# Recognition of a Helical Surface on YmcA: A Case Study in Substitution

A single phenylalanine marks the surface of YmcA examined here. Around it the target's helices present isoleucine, leucine and valine, bordered by glutamate, lysine and glutamine, so that a nonpolar strip runs between charged margins. The target is the YmcA protein from Bacillales; the sequence shown may be one domain of it. The binder is a minibinder of 84 residues.

Target sequence: MSQVPAPEGARRFPLRSREEILAKARELADFIAQSEEVRFYQLAEQKIKANGRVSSLIAEIKRKQKEAVNAEHLGKKVYLEQVEAEIRALEAELDAIPIVQEFKAAQTEVNDLLQLITTTIANAVTDRIIEDTGGDVLSGQSGRLPPDDVAALEAALRERDRIG

Starting binder sequence: SAREIVAKLAIAQIAERLAERGTPESERLAVRLLRQLAESSDGSIHDFFLSLDVYELAKRIAENSKDPEIRREAKEAASLIFTH

Structure prediction before any mutation:
Amino acid sequence: MSQVPAPEGARRFPLRSREEILAKARELADFIAQSEEVRFYQLAEQKIKANGRVSSLIAEIKRKQKEAVNAEHLGKKVYLEQVEAEIRALEAELDAIPIVQEFKAAQTEVNDLLQLITTTIANAVTDRIIEDTGGDVLSGQSGRLPPDDVAALEAALRERDRIG
Amino acid sequence: SAREIVAKLAIAQIAERLAERGTPESERLAVRLLRQLAESSDGSIHDFFLSLDVYELAKRIAENSKDPEIRREAKEAASLIFTH
């Protein structure tokens, strides 16, 4: 049982259940799925699906990758290097096709959105911990996280958990 | 579906970050996630391109991990990726 440090005894934010938190996470996932980034990705995927040359290249790469896995299991190092070179050449052919380039650009945009969301959540949680401890645990002056933020956070958490 | 696309891209991104952290615990989790991606493949264009990245990450862990059991598990994950 953890003890919450109380700046004058009042909680600033409501306590949330696991179920409430997961419901918000599912809502966020729906918003991401409805983003322009994801829609553009799906449209690019449909264009690729309709392209016969891309389909042929994909099929050949799949065969070569299975062959590479088998060659590695059998310890055929020279043959493995040759198969891997062939895969790289096929991937270069694939990457030269404009609709594949569009698809990879769209994938990068979705990945960038996901990274931004992850960073935003991490920063928001850190900001709330600072608010709950009455500001800056090091001196009470800064909203900025100093180089020793991990040590400061650990100290604040140990203060909360002193009586377990 | 759009939800599945987002979920798989998020899982792959998490696996990459766990592998970069480099502890045995984080590497084992990364391999577990890569295995889940391999097993969930439905043969779509999305899964094909994702599988290229997943394969390269599994091979990187298999070659670089200091834990022999993790190297073995990563090799198994890599071998599964193109069997669909």
């Amino acid at each position: 049982m953890s003890q919450v440090p109380a700046p004058e005894g009042a909680r600033r934010f409501p306590l949330r259940s696991r179920e409430e938190i997961l419901a918000k996470a599912r809502e966020l996932a729906d918003f991401i799925a409805q983003s322009e980034e994801v829609r553009f990705y799906q449209l690019a995927e449909q264009k690729i699906k309709a392209n016969g040359r891309v389909s042929s290249l994909i099929a050949e790469i799949k065969r070569k990758q299975k062959e590479a896995v088998n060659a590695e299991h059998l310890g055929k190092k020279v043959y493995l290097e040759q198969v891997e070179a062939e895969i790289r050449a096929l991937e270069a052919e694939l990457d030269a096709i404009p609709i594949v380039q569009e698809f990879k650009a769209a994938q990068t945009e979705v990945n960038d959105l996901l990274q931004l969301i992850t960073t935003t959540i991490a920063n928001a949680v850190t900001d709330r911990i600072i608010e709950d401890t009455g500001g800056d645990v090091l001196s009470g002056q800064s909203g900025r996280l100093p180089p020793d933020d991990v040590a400061a956070l650990e100290a604040a958490l140990r203060e909360r958990d002193r009586i377990g | 579906s759009a939800r599945e696309i987002v979920a798989k891209l998020a899982i792959a991104q998490i696996a990459e970050r766990l592998a970069e952290r480099g502890t045995p615990e984080s590497e084992r989790l990364a391999v577990r996630l890569l295995r889940q991606l391999a097993e969930s493949s439905d043969g779509s264009i999305h899964d094909f391109f994702l599988s290229l990245d997943v394969y390269e990450l599994a091979k990187r862990i298999a070659e670089n991990s200091k834990d022999p059991e993790i190297r073995r598990e990563a090799k198994e994950a890599a071998s599964l990726i193109f069997t669909h």

The phenylalanine is Phe103 of the target. At the outset, helices 1 and 3 of the binder supplied most of the interface, and helix 4 touched its edge. Each variant below was built on the incumbent, the best design so far, and replaced it only if predicted to bind better. No laboratory measurement was made: the structures and every effect on binding are computed.

## Arg17Lys + Phe49Tyr + Lys59Arg

On the binder's helix 1, Arg17 grazed the target's Gln115 and Thr118. On helix 3, Phe49 packed against the target's Ile48, Leu94, Val100, Phe103 and Lys104, while Lys59 formed a salt bridge with the target's Glu84. For this variant, predicted affinity decreased relative to the incumbent. Tyr49 kept Leu94, Val100 and Phe103 but lost Ile48 and Lys104; Arg59 found no steady partner, and Lys17 still only grazed the target. The added polarity at 49 may have suited the nonpolar surroundings poorly, though the three substitutions were not separated.

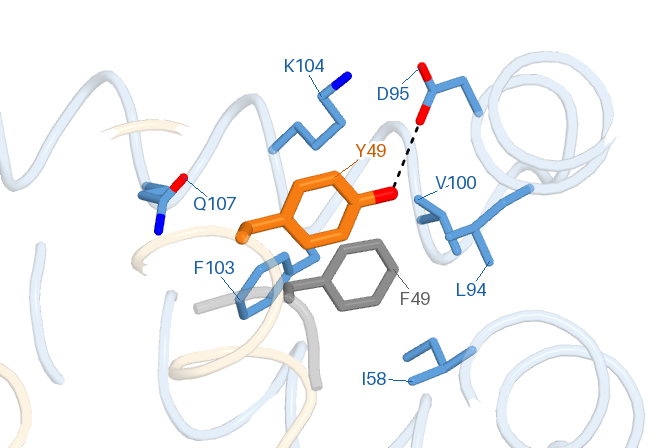
Phe49Tyr on the binder, with the old side chain in gray, the new one in orange and the target's residues, including Leu94, Val100 and Phe103, in blue. Each close-up shows one of several predicted models, with close polar atoms joined by dashes; some don't hold up in repeat predictions, and the text doesn't count them.

## Ile5Thr + Phe48Trp + Asp53Glu

Ile5, on helix 1 of the binder, packed on the target's Tyr41 and Gln42. On helix 3, Phe48 covered the target's Ile58, Ile61 and Lys62, and Asp53 lay near Gln107. The variant was predicted to bind less strongly than the incumbent. Thr5 kept only Tyr41, whereas Trp48 held its neighbors and added Leu94; Glu53 changed little. The smaller, more polar threonine may have cost nonpolar contact, but the gains around Trp48 leave the result only partly explained.

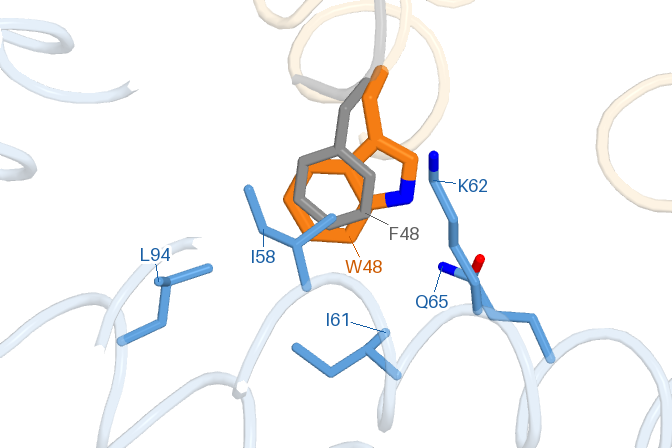
Phe48Trp on the binder, beside Ile58, Ile61, Lys62 and Leu94 of the target.

## Gln13Tyr + Arg17Ala + Phe48Leu

The side chain of Gln13, on the binder's helix 1, hydrogen-bonded to the backbone of the target's Asn111. Arg17 lay loosely by Gln115 and Thr118, and Phe48 again covered Ile58, Ile61 and Lys62. Our model suggested that the combined substitutions hindered recognition of the target. Tyr13 gave up the hydrogen bond and packed on the target's Gln115, Ala17 touched nothing steadily, and Leu48 retained only Ile58. The smaller side chain at 48 probably left nonpolar surface uncovered, and the lost hydrogen bond may have added to the cost.

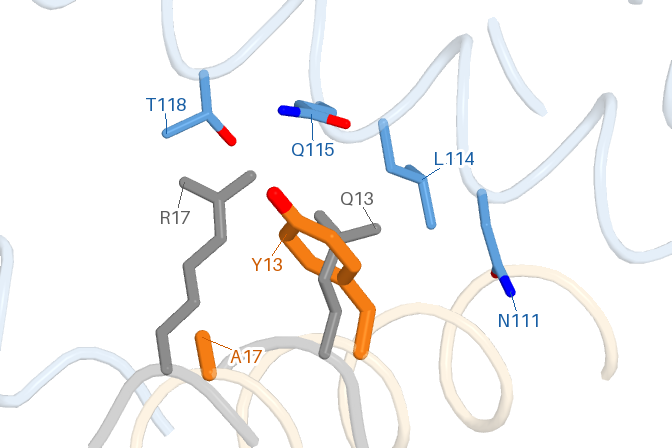
Gln13Tyr and Arg17Ala on the binder, near Asn111, Leu114, Gln115 and Thr118 of the target.

## Phe82Trp

Phe82, on helix 4 of the binder, packed on the target's Gln65. The variant was expected to show stronger binding than the incumbent, and it was carried forward. Trp82 still packed on Gln65, added a hydrogen bond to it and reached the target's Val69, which the binder's Thr83 now also touched. Because this substitution stood alone, the predicted gain belongs to it. Tryptophan's greater size and partial polarity plausibly suited a site that offers both a glutamine and a valine.

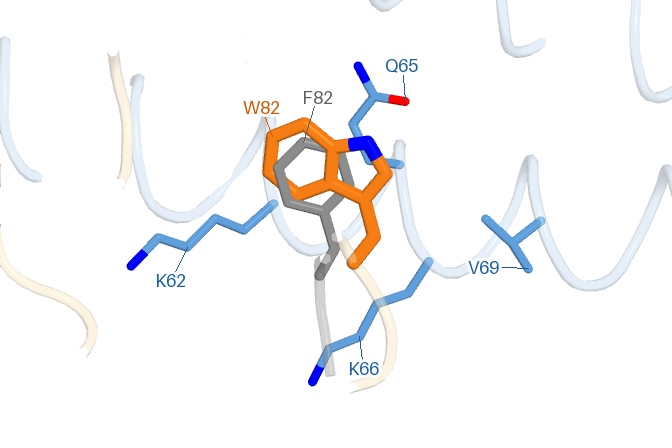
Phe82Trp on the binder, facing Gln65 and Val69 of the target.

## Ala2Gly + Ile45Pro + Glu56Pro

Ala2, near the start of the binder's helix 1, packed on the target's Ala33. Ile45, at the start of helix 3, packed on the target's Glu45, Ile48 and Lys49; Glu56, farther along that helix, had no steady contact. Predicted affinity increased relative to the incumbent, and all three substitutions were carried forward. Gly2 merely skimmed Ala33, Val38 and Gln42, Pro45 kept every neighbor of the isoleucine, and Pro56 still touched nothing. The backbone of the binder's Gly43 gained a hydrogen bond to the target's Lys62. Proline remains nonpolar at 45, but the contacts do not account clearly for the improvement.

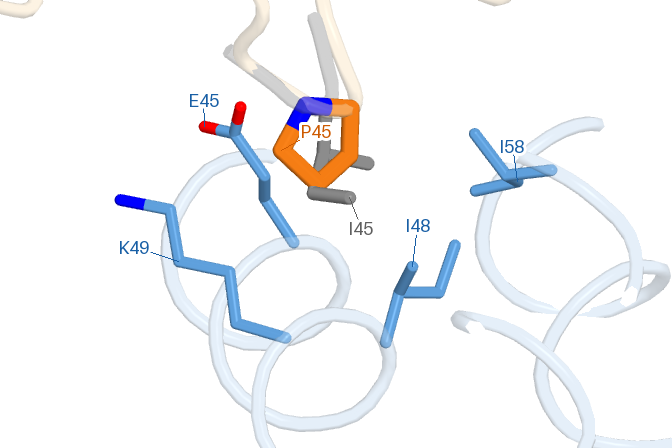
Ile45Pro on the binder, beside Glu45, Ile48 and Lys49 of the target.

## Arg3Glu + Val6Ile + Phe49Ile

On helix 1 of the binder, Arg3 formed a salt bridge with the target's Asp30 and Val6 packed on Ile32. On helix 3, Phe49 sat among Ile48, Leu94, Val100, Phe103 and Lys104. The variant was predicted to bind less strongly than the incumbent. Glu3 placed like charge near Asp30 while packing on Ala33; Ile6 extended its contacts to Ala33 and Val38; Ile49 kept only Phe103 and Lys104. Loss of the aromatic side chain at 49 is the likeliest cause, although the reversed charge at 3 cannot be excluded.

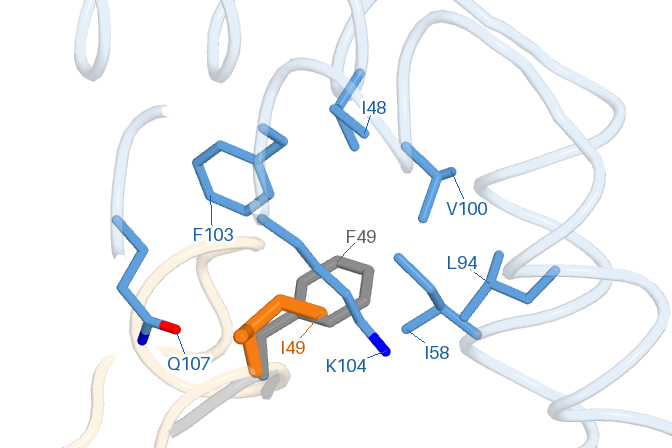
Phe49Ile on the binder, amid Ile48, Leu94, Val100, Phe103 and Lys104 of the target.

## Lys59Arg

In the incumbent, Lys59 on the binder's helix 3 made its salt bridge with the target's Glu72. Our model suggested that the substitution did not affect recognition of the target. Arg59 paired with the same glutamate. Both side chains are positively charged, which probably explains why one served as well as the other.

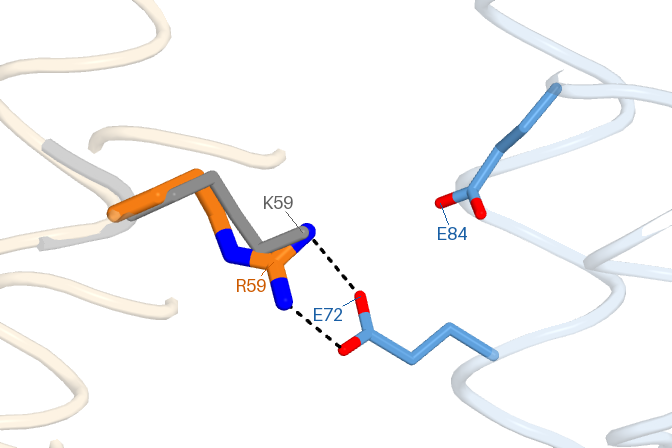
Lys59Arg on the binder, near Glu72 and Glu84 of the target.

## Ser79Ala

Ser79, on helix 4 of the binder, made only slight contact with the target's Val69 and His73. The variant was expected to show binding on par with the incumbent. Ala79 stayed lightly against Val69 and let go of His73. Both residues are small, and neither contributed much contact to lose.

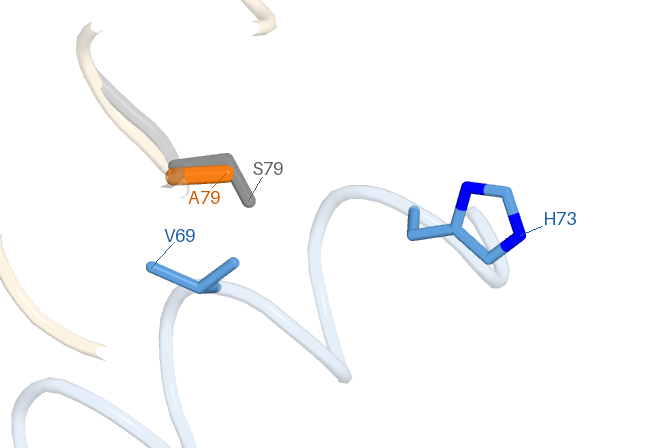
Ser79Ala on the binder, near Val69 and His73 of the target.

## Leu9Phe + Arg17Tyr + Phe48His

Leu9, on the binder's helix 1, packed on the target's Gln107 and Val110, and Arg17 lay loosely by Gln115 and Thr118. Phe48, on helix 3, now covered Leu94 as well as Ile58, Ile61 and Lys62. Predicted affinity decreased relative to the incumbent. Phe9 widened its reach to Tyr41, Asn111 and Leu114, but Tyr17 had no steady contact and His48 kept only Ile58 and Ile61. The more polar histidine was probably a poor match for this nonpolar patch, though it was not tested alone.

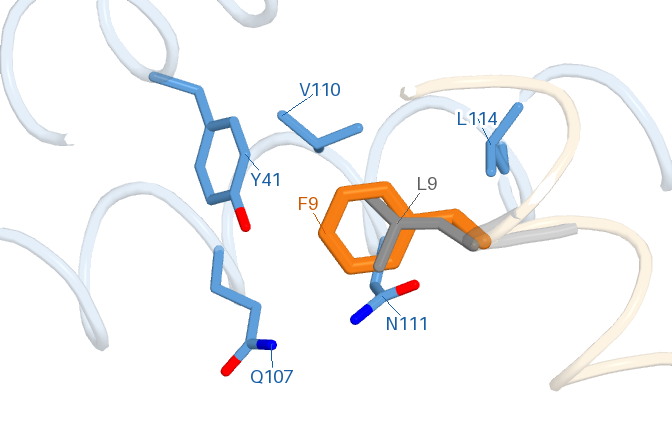
Leu9Phe on the binder, among Tyr41, Gln107, Val110, Asn111 and Leu114 of the target.

## Arg3Glu + Ala10Leu + His46Arg

Arg3 of the binder held its salt bridge with the target's Asp30, and Ala10 brushed Leu114. His46, on helix 3, packed on and hydrogen-bonded to the target's Tyr41, while its backbone hydrogen-bonded to Glu45. The variant was predicted to bind about as strongly as the incumbent. Glu3 again faced Asp30 with like charge, and Leu10 still only brushed Leu114. Arg46 packed on Tyr41, Glu45 and Phe103, kept the backbone bond and added a salt bridge with Glu45, despite lying near Lys49. Favorable charge at 46 may have offset the loss at 3.

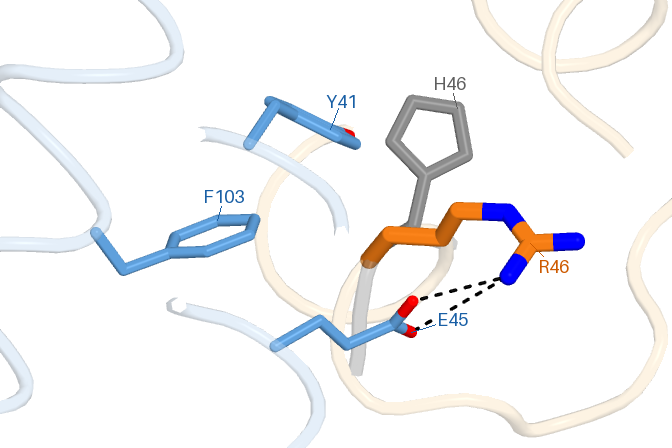
His46Arg on the binder, near Tyr41, Glu45 and Phe103 of the target.

## Ala10Lys + Phe48Tyr + Leu52Ile

Ala10 of the binder brushed the target's Leu114. On helix 3, Phe48 packed on Ile58, Ile61, Lys62 and Leu94, and Leu52 lay lightly against Ile61, Gln65 and Glu91. Our model suggested that the combination hindered recognition of the target. Lys10 gained a hydrogen bond to Thr118, Tyr48 kept all its neighbors, and Ile52 lost its touch on Ile61. Elsewhere, Gly43 lost its backbone bond to Lys62, and Phe49 its packing on Ile48. Tyrosine's extra polarity at 48 may have been unfavorable, but the contacts do not settle the matter.

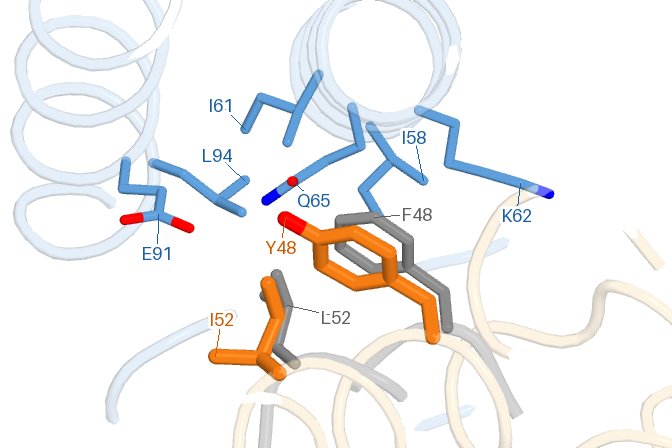
Phe48Tyr and Leu52Ile on the binder, beside Ile58, Ile61, Lys62, Glu91 and Leu94 of the target.

## Ala10Ile + Arg17Lys + Ser44Tyr

Ala10 and Arg17, both on the binder's helix 1, made slight contact with the target, the first at Leu114 and the second at Gln115 and Thr118. Ser44, in the loop before helix 3, brushed Glu45. The variant was expected to show binding on par with the incumbent. Ile10 packed on Leu114, Lys17 kept only a light touch on Gln115, and Tyr44 brushed Glu45 and Lys49. The binder's His46 exchanged its hydrogen bond to Tyr41 for one to Glu45. Small gains and losses probably balanced.

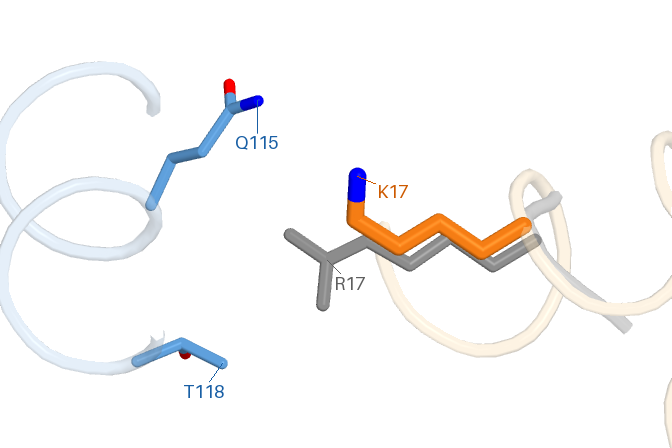
Arg17Lys on the binder, near Gln115 and Thr118 of the target.

## Arg3Ser + Leu9Phe + Lys59Glu

Two of these binder residues made salt bridges, Arg3 with the target's Asp30 and Lys59 with Glu72; the third, Leu9, packed on Gln107 and Val110. Predicted affinity matched that of the incumbent. Ser3 only skimmed Asp30 and Ala33, Phe9 added Tyr41 and Asn111, and Glu59 had no steady contact. The binder's Lys75 now paired with Glu72, which may have compensated for the charge lost at 59.

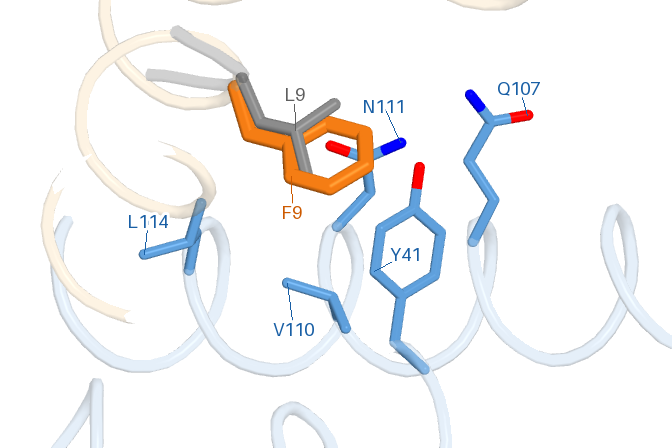
Leu9Phe on the binder, near Tyr41, Gln107, Val110 and Asn111 of the target.

## Ile70Val

Ile70, on helix 4 of the binder, had no steady contact with the target. The variant was predicted to bind about as strongly as the incumbent. Val70 made no contact either, and the exchange of one nonpolar side chain for a slightly smaller one gave little reason for change.

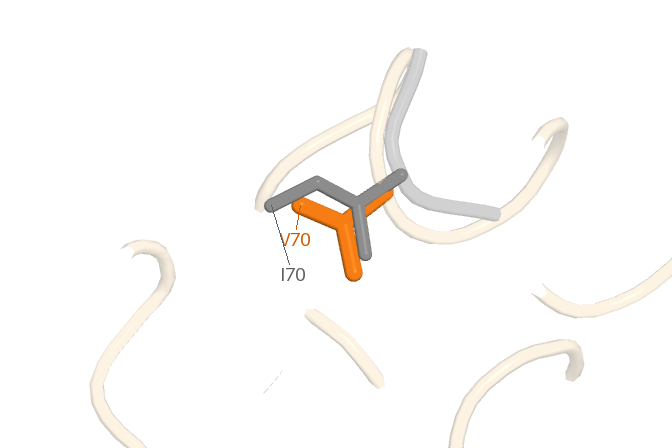
Ile70Val on the binder, with no target residue close enough to be drawn.

## Arg3Val + Phe48Met + Leu52Ser

Arg3 of the binder paired with the target's Asp30, Phe48 covered Ile58, Ile61, Lys62 and Leu94, and Leu52 lay lightly by Ile61, Gln65 and Glu91. Our model suggested that these substitutions together hindered recognition of the target. Val3 only grazed Asp30 and Ala33, Met48 kept Ile58 alone, and Ser52 merely brushed Glu91. The shrunken nonpolar contact at 48 is a likely contributor, with the other two changes possibly adding to it.

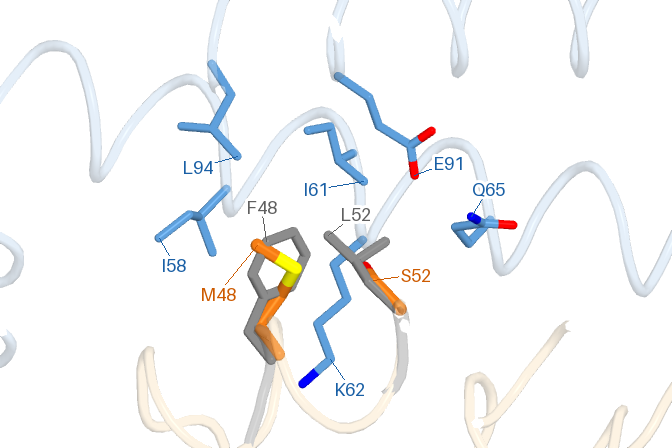
Phe48Met and Leu52Ser on the binder, near Ile58, Ile61, Lys62, Glu91 and Leu94 of the target.

## His46Met + Tyr55His + Trp82Arg

His46 of the binder packed on and hydrogen-bonded to the target's Tyr41, with its backbone bonded to Glu45. Tyr55 brushed Gln65, Val69 and Glu72, and Trp82 packed on Gln65 and Val69. The variant was expected to show stronger binding than the incumbent, and its three substitutions were carried forward. Met46 kept the packing and the backbone bond but not the hydrogen bond to Tyr41; His55 had no steady contact. Arg82 still packed on Gln65 and Val69 and added a salt bridge with Glu84. That pairing of opposite charges may have helped, but the predicted gain cannot be assigned to one substitution.

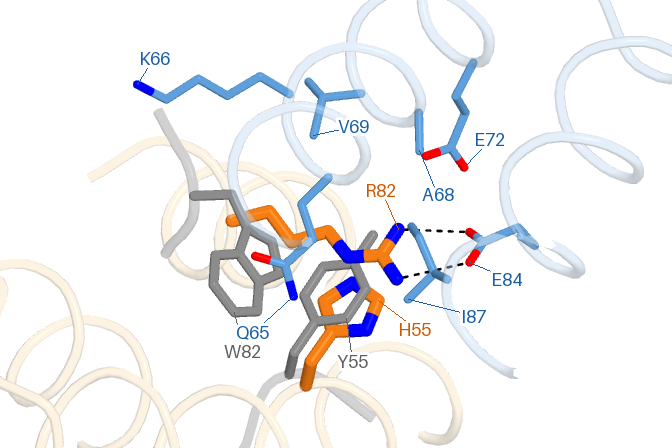
Trp82Arg and Tyr55His on the binder, near Gln65, Val69, Glu72 and Glu84 of the target.

## Ala7Gly + Lys59Arg + Arg82Trp

Ala7 of the binder touched nothing steadily, Lys59 paired with the target's Glu72, and Arg82 packed on Gln65 and Val69 while pairing with Glu84. Predicted affinity matched that of the incumbent. Gly7 remained without contact and Arg59 kept its salt bridge. Trp82 gave up Glu84 but packed on Ala68 and Ile87 as well as Gln65 and Val69. Broader nonpolar contact probably made up for the lost charge pair.

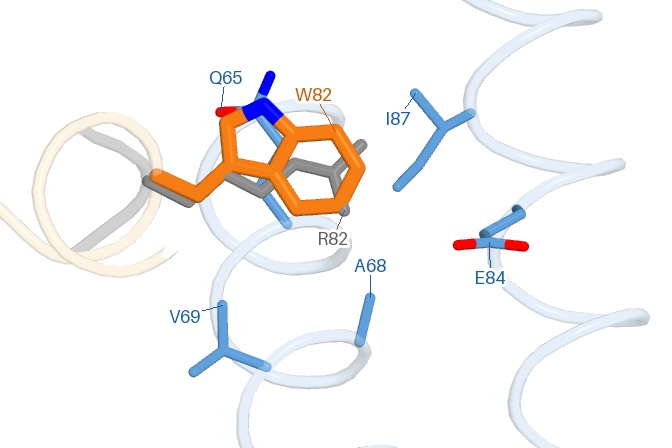
Arg82Trp on the binder, near Gln65, Ala68, Val69, Glu84 and Ile87 of the target.

## Gly2Leu + Leu9Ser + Leu52Tyr

Gly2 of the binder skimmed the target's Ala33, Val38 and Gln42; Leu9 packed on Tyr41, Gln107 and Val110; Leu52 packed on Glu91. The variant was predicted to bind far less strongly than the incumbent. Leu2 packed on the residues that glycine had skimmed, and Tyr52 kept Glu91 and gained a hydrogen bond to Asp95. Ser9, however, only brushed Val110, Asn111 and Leu114. Replacing a nonpolar side chain with a small polar one at 9 is the likeliest cause of the large predicted loss, though the trio was not dissected.

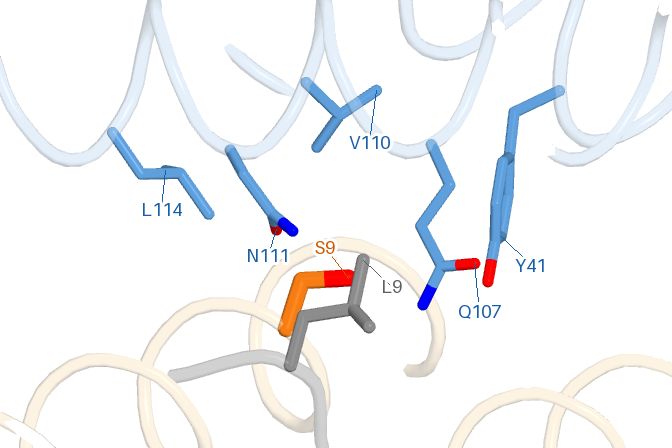
Leu9Ser on the binder, near Tyr41, Gln107, Val110, Asn111 and Leu114 of the target.

## The final design

The best design was the incumbent that carried Ala2Gly, Ile45Pro, His46Met, Tyr55His, Glu56Pro and Phe82Arg relative to the start. It was predicted to bind far more strongly than the starting design.

Final binder sequence: SGREIVAKLAIAQIAERLAERGTPESERLAVRLLRQLAESSDGSPMDFFLSLDVHPLAKRIAENSKDPEIRREAKEAASLIRTH

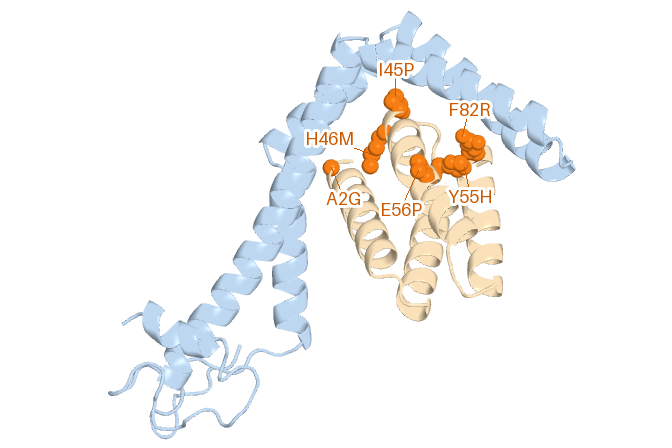
The whole final complex, with the target in pale blue, the binder in pale orange and the side chains that differ from the start as orange spheres.

## What this target wants from a binder

The predictions favor a nonpolar core on helices 1 and 3 of the binder. Phenylalanine at 48 should cover the target's Ile58, Ile61, Lys62 and Leu94: tryptophan, leucine, histidine, tyrosine and methionine all accompanied weaker predicted binding, though never alone. Phenylalanine at 49, facing Phe103 and its neighbors, is similarly favored over tyrosine or isoleucine. Position 9 calls for a sizable nonpolar side chain. Leucine served well, phenylalanine gave mixed results in company, and serine appeared in the variant with the largest predicted loss.

Around this core, Ile5 and the hydrogen-bonding Gln13 are worth keeping, although each was tested only once and in combination. Position 46 accepted histidine, arginine or methionine beside Tyr41. At 82, tryptophan improved on phenylalanine in the predictions; arginine, which can pair with Glu84, appeared comparable to tryptophan.

Charge at the margins was more negotiable. Lysine and arginine were interchangeable at 59 when tested alone, and the salt bridge from Arg3 to Asp30 was lost without predicted cost in some combinations. Positions 70 and 79 tolerated small changes. What the predictions advise against is shrinking the nonpolar side chains at the center, or making them more polar, in exchange for contacts at the edge.